Mutating an antibody against bacterial cytochrome B5

The starting design was an antibody Fv modelled against a mostly loop-covered face of bacterial cytochrome B5. All the structures and outcomes below are computed predictions, with no experimental test behind them.

Target sequence: MKVFTKEELSKHNGKNNVLAYIAYKGKVYDVSQSFLWRRGSHQVLHEAGKDLTRELEEAPHGPELLERVPIIGILEPD

Starting design: VH: EVKLEESGGGLVQPGGSMKLSCVASGFTDDHYAVNWVRQSPEKGLEWVAEILVVGDESVTYYAESVKGRFTISSDKSKRSVYLQMNNLRAEDTGIYFCSLEIRDGVYWGQGTLVTVSS VL: QAVVTQESALTTSPGETVTLTCRSSTGAVTVTNHPNWVQEKPDHLFTGLIGGTSNRTPGVPARFSGSLIGDKAALTITGAQTDDEAIYFCALFVDDEWVFGGGTKLTVL

Antibody residues carry H: for the heavy chain or L: for the light chain, and target residues have no prefix. Numbering runs sequentially along each chain.

The heavy chain placed H:H31 against L36 and L65, and H:A33, H:L52 and H:E101 around F35. Salt bridges joined H:E50 to R39, H:E101 to R38 and H:R103 to E67. The light chain lay across N17, L19 and Q33 and brought aromatic rings up to R38 and R39.

1. The first mutant combined V to I at position H:54 with R to H at position H:103. The valine had touched H42, while the arginine paired with E67 near the like-charged R68. Predicted binding was essentially unchanged, and neither mutation was kept. H:I54 added contacts with L36 and V44, and H:H103 traded the salt bridge for packing and a hydrogen bond with R68, while H:H31 lost L36. Gains and losses may have cancelled.

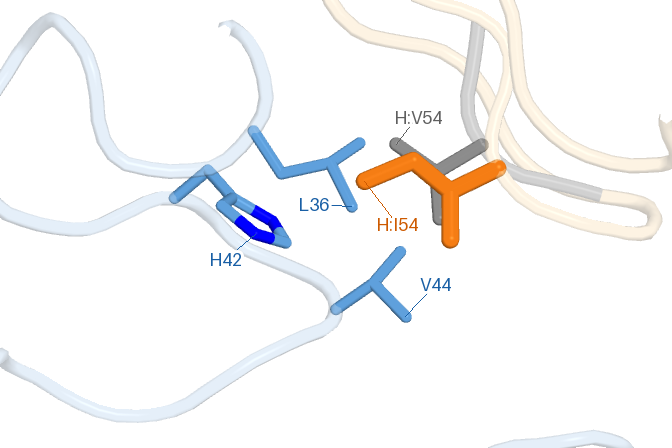
V to I at position H:54 beside L36, H42 and V44, with the old side chain gray, the new one orange and the target blue. Dashes in these pictures mark polar contacts in a single prediction; the description keeps to bonds found in a majority of the models.

2. Next came L to I at position H:52, where the leucine rested against F35 and H42. The mutant ranked level with the starting design and was set aside. Isoleucine held on to F35 but lost H42, suggesting that this contact with H42 contributed little.

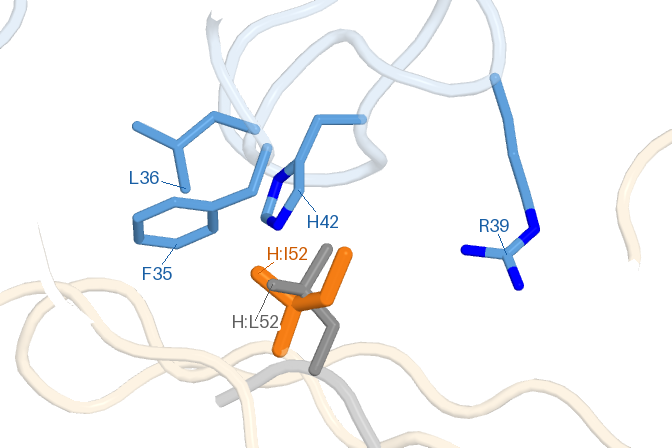
L to I at position H:52, with F35, L36, R39 and H42.

3. In CDR-L1, N to S at position L:33 shortened a residue that only grazed N17. No real change in affinity was expected, so the asparagine stayed. Serine made no lasting contact with the target, and there had probably been little to lose.

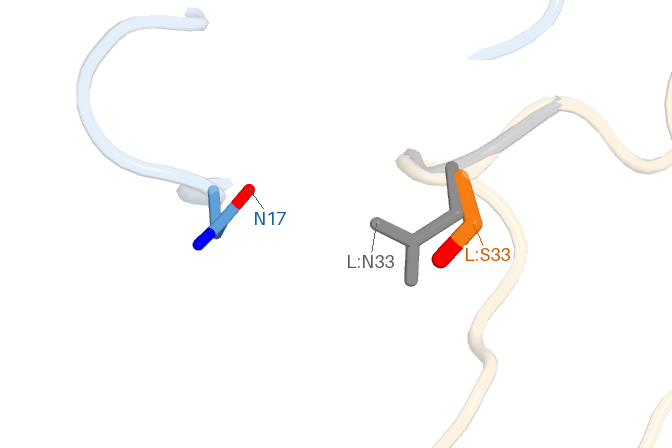
N to S at position L:33, near N17.

4. D to E at position H:104 lengthened a CDR-H3 acid that just brushed R68. By the model, this mutant was about as likely to bind as the start, and it was dropped. Despite its longer reach, glutamate found no stable partner on the target.

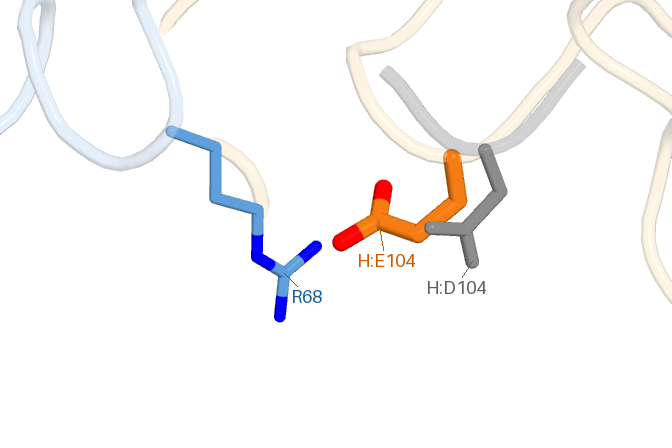
D to E at position H:104, near R68.

5. Y to L at position H:32 replaced a CDR-H1 ring in marginal contact with F35. The ranking hardly moved, and tyrosine was retained. Leucine touched F35 just as lightly, so this side chain seemed peripheral to the interface.

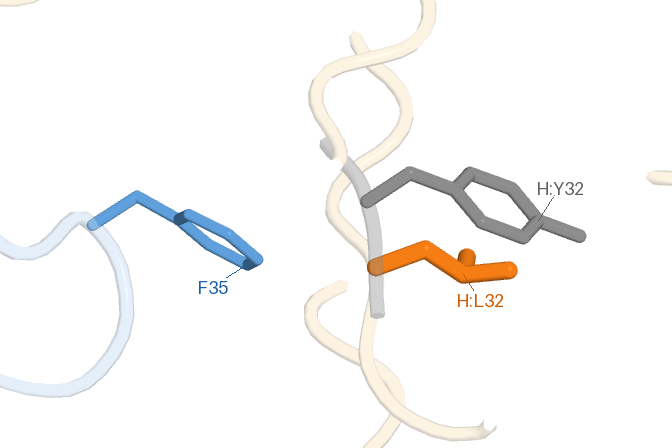
Y to L at position H:32, beside F35.

6. E to A at position H:50 removed the CDR-H2 acid that formed a salt bridge with R39. Predicted binding was greatly reduced, and the mutant was discarded. The model could not place it reliably on the target, so its contacts were unknown. A likely cause was that alanine offered nothing to balance the arginine's positive charge.

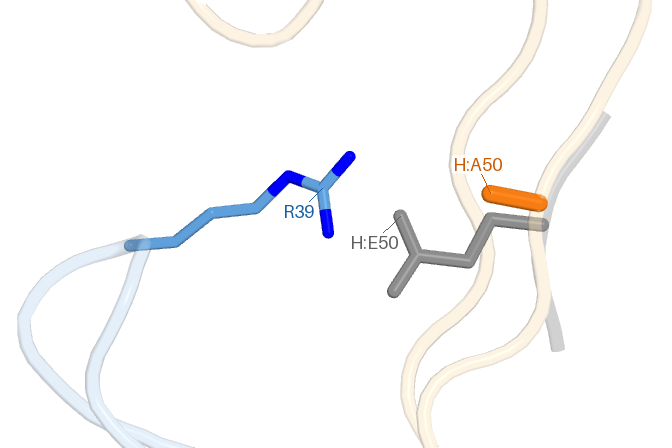
E to A at position H:50, overlaid on the earlier design's pose, with R39.

7. The CDR-L3 mutation D to Y at position L:96 changed a residue that lay against R39 and hydrogen-bonded to it through the backbone. Expected affinity stayed about the same, and the mutation was not adopted. Tyrosine preserved both interactions, while H:R103 gained a hydrogen bond to the backbone of E64. A bond made by the main chain plausibly depended little on the side chain.

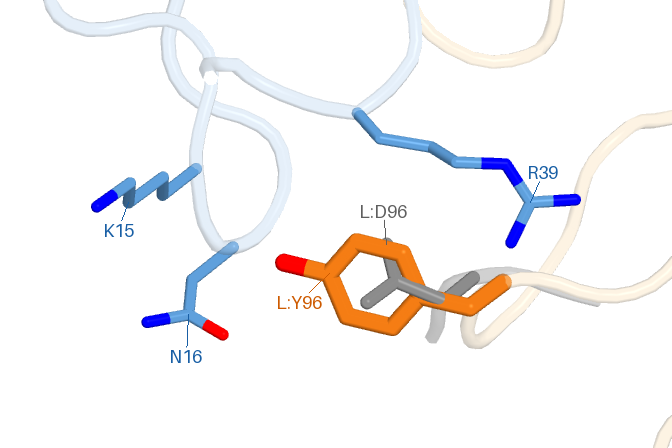
D to Y at position L:96, with K15, N16 and R39.

8. D to A at position H:104 took away the negative charge at the fringe of R68. This mutant ranked alongside the start, which remained the best design so far. Alanine had no steady contact with the target. With glutamate also neutral, neither length nor charge appeared to matter much here.

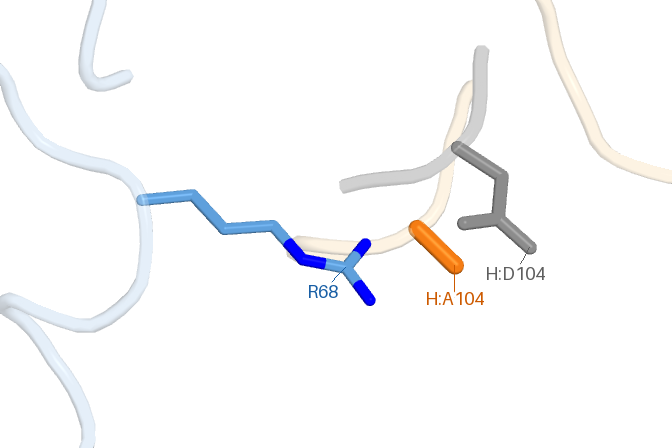
D to A at position H:104, near R68.

9. H to Y at position H:31 enlarged the CDR-H1 ring that sat on L36 and L65. The mutant ranked higher and became the best design so far. Tyrosine kept both leucines, reached P60 and hydrogen-bonded to its backbone, while H:R103 gained a bond to the backbone of E64. The longer ring probably suited this hydrophobic patch, with its hydroxyl able to meet a backbone carbonyl at the edge.

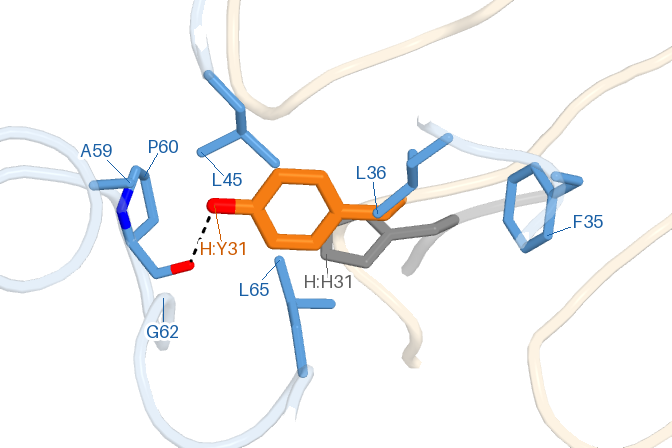
H to Y at position H:31, among target residues including L36, P60 and L65.

10. On that new background, F to Y at position L:93 was paired with W to Y at position L:98. Both old rings had leaned on R38, and the phenylalanine also on R39. The pair was expected to reduce affinity and was rejected. L:Y93 added a hydrogen bond to R39, L:Y98 added one to R38, and H:E50 gained a salt bridge with R38. However, packing was lost between H:V54 and H42 and between L:D96 and R39. Those losses, or the cost of burying hydroxyls, may have outweighed the new bonds, though neither mutation could be blamed alone.

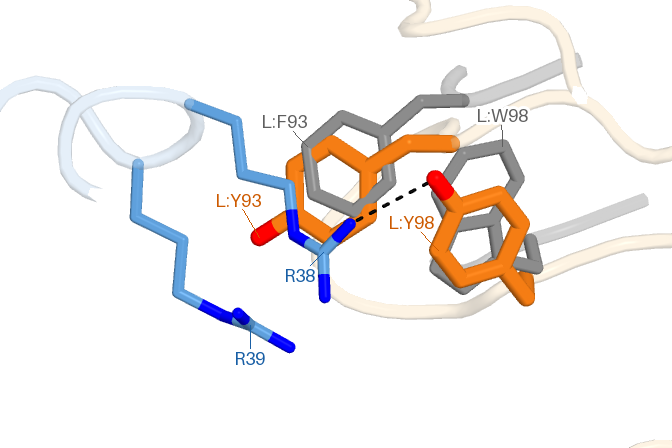
F to Y at position L:93 and W to Y at position L:98, with R38 and R39.

11. W to D at position L:98 put a small acid where tryptophan had pressed against R38. Predicted binding held steady, and the tryptophan stayed. Both L:D98 and H:E50 formed salt bridges with R38, and L:V31 reached S32, but H:E101 lost its bridge to R38 and L:D96 let go of R39. The extra acid seemed to reshuffle the arginines' partners without a net benefit.

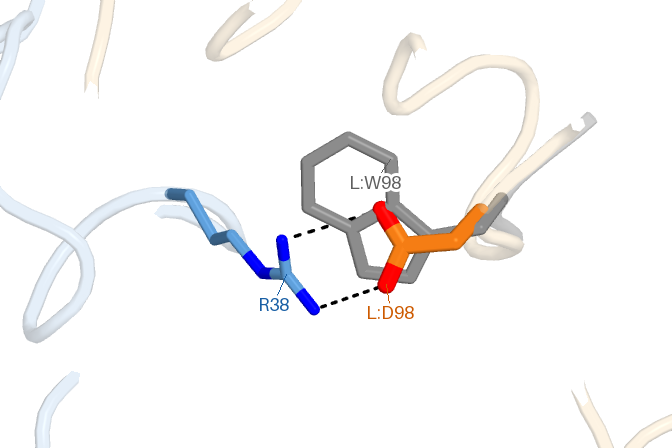
W to D at position L:98, beside R38.

12. E to I at position H:57 made a CDR-H2 residue touching V44 hydrophobic. The mutant ranked about equal to the best design so far and was not carried forward. Isoleucine touched the same valine, suggesting that this contact did not depend on charge.

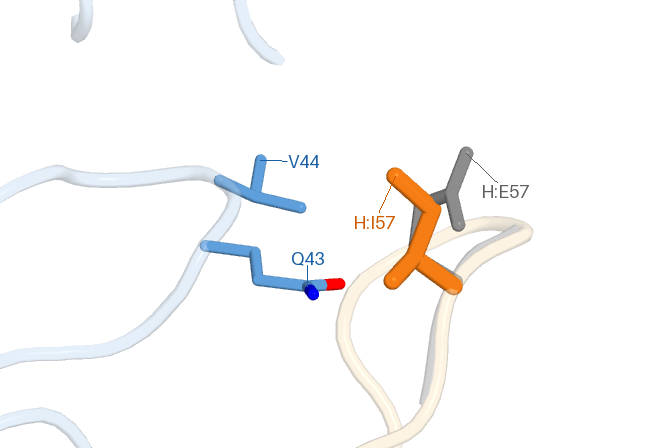
E to I at position H:57, with Q43 and V44.

13. E to W at position H:50 swapped the acidic partner of R39 for a bulky ring. By the model, the mutant was far less likely to bind, and glutamate was retained. No dependable structure of the complex emerged. Since small alanine had also fared badly, the missing charge was a simpler explanation than crowding alone.

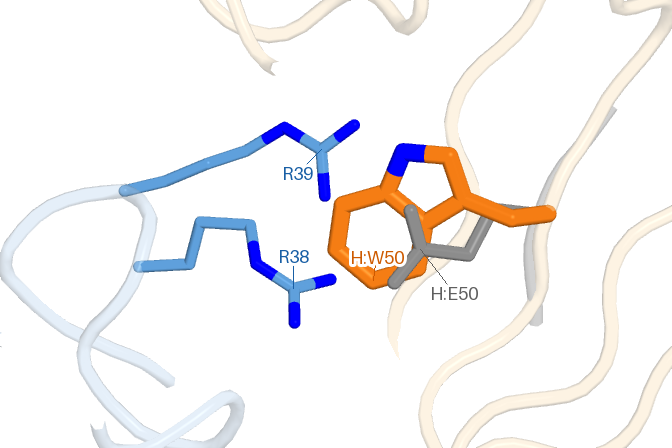
E to W at position H:50, overlaid on the earlier design's pose, with R38 and R39.

14. This mutant joined T to V at position L:32 with H to F at position L:34. The threonine had contacted N17 and L19, while the histidine lay against Q33 and R38 and hydrogen-bonded to R38 and the backbone of S32. Together they were expected to enhance affinity, and both joined H:Y31 in the best design so far. L:V32 kept N17 and L19. L:F34 gave up the hydrogen bonds but spread across Q33, S34, F35 and R38, and H:E50 gained a salt bridge with R38. Broader nonpolar packing may have repaid the lost bonds, although neither mutation was tested separately.

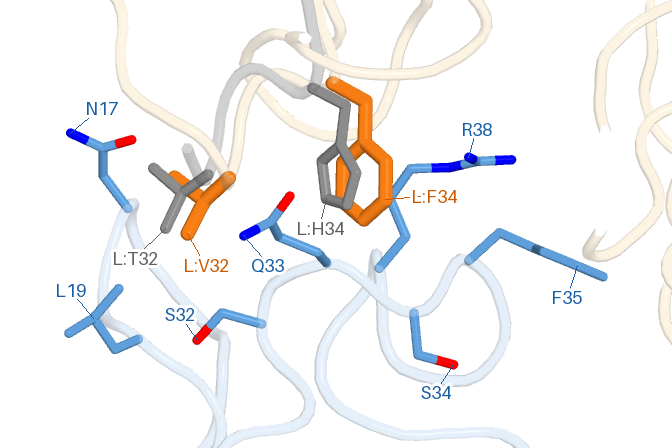
T to V at position L:32 and H to F at position L:34, with N17, L19, S32 through F35, and R38.

15. L to G at position H:52 removed the side chain that rested on F35 and H42. The mutant ranked far higher, making it the new best design so far. Glycine hydrogen-bonded to Q43 through its backbone. Nearby, H:D30 met P60 and hydrogen-bonded to H61, and H:Y31 reached H42, although H:V54 lost L45. As the equally bulky isoleucine had made no difference earlier, extra room or backbone freedom probably let the heavy-chain loops settle closer to the target.

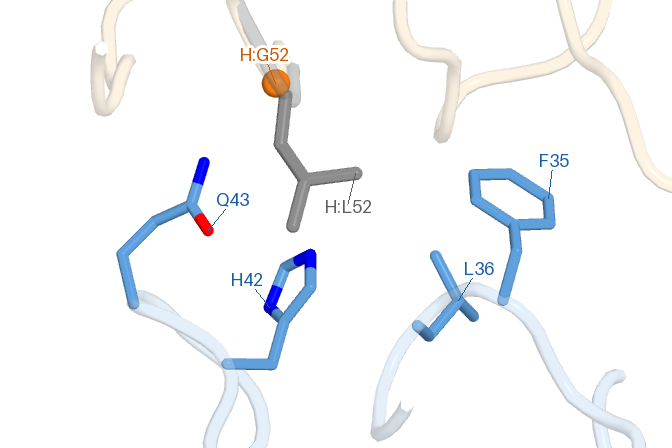
L to G at position H:52, with F35, L36, H42 and Q43.

16. E to K at position H:50 came with F to Q at position L:93. By now the glutamate bridged both R38 and R39, and the phenylalanine lay against the same pair. Predicted binding fell sharply, so neither mutation was kept. The modelled placement was too uncertain to show contacts. Lysine would likely repel the arginines, in line with the other losses of this acid, but removing the ring may also have contributed.

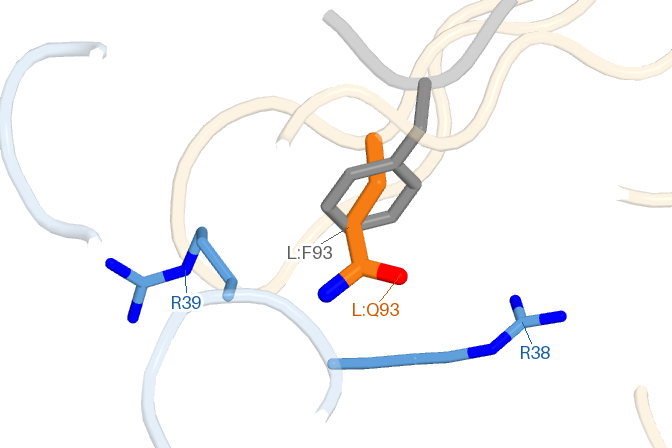
F to Q at position L:93, with R38 and R39.

17. Y to E at position H:31 replaced a ring that touched L36, H42, L45, P60 and L65 and hydrogen-bonded to the backbone of P60. This mutant ranked far lower and was discarded. Glutamate retained only L36. H:D30 lost P60, H:G52 lost its bond to Q43 and H:V54 lost V44, though L:N33 gained a hydrogen bond to N17. A charged side chain probably suited this largely hydrophobic patch poorly, loosening the neighbouring contacts too.

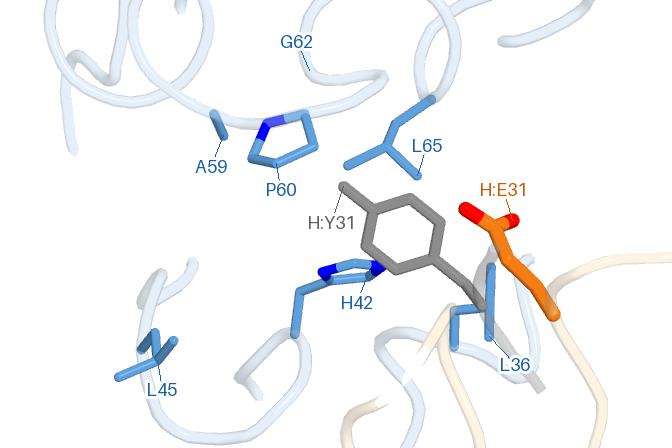
Y to E at position H:31, among target residues including L36, H42, L45, P60 and L65.

The best design overall was mutant 15, which carried H:Y31, H:G52, L:V32 and L:F34. It ranked far higher than the start, and its interface was predicted with confidence.

Final design: VH: EVKLEESGGGLVQPGGSMKLSCVASGFTDDYYAVNWVRQSPEKGLEWVAEIGVVGDESVTYYAESVKGRFTISSDKSKRSVYLQMNNLRAEDTGIYFCSLEIRDGVYWGQGTLVTVSS VL: QAVVTQESALTTSPGETVTLTCRSSTGAVTVVNFPNWVQEKPDHLFTGLIGGTSNRTPGVPARFSGSLIGDKAALTITGAQTDDEAIYFCALFVDDEWVFGGGTKLTVL

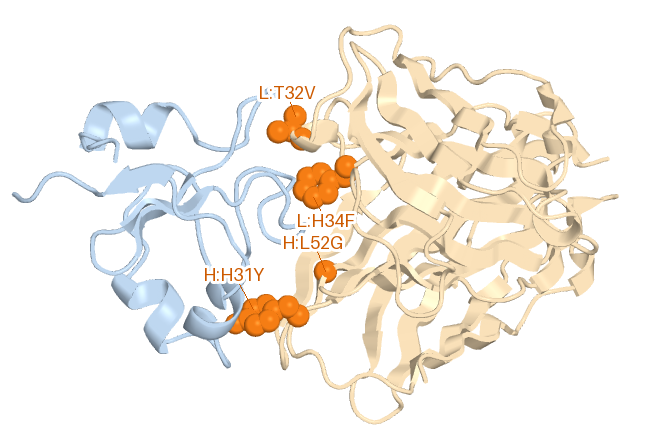
The whole final complex, with the target pale blue, the antibody pale orange and the side chains that differ from the start as orange spheres.

Against this target, the predictions favor an acid at H:50 facing R38 and R39, accompanied by H:E101 and the rings of L:F93 and L:W98. They favor tyrosine at H:31, covering the patch around L36, P60 and L65, and glycine at H:52, whose backbone can meet Q43. In the light chain they favor the nonpolar pair of valine at L:32, beside N17 and L19, and phenylalanine at L:34, across Q33 to F35.

The changes to avoid are removing the acid at H:50, putting glutamate at H:31, restoring bulk at H:52, and placing tyrosines at L:93 and L:98 together. The substitutions tried at H:32, H:57, H:104, L:33 and L:96 made little difference. Extra hydrogen bonds or salt bridges did not guarantee better predicted binding, and each mutant that improved it also widened the packing against the target.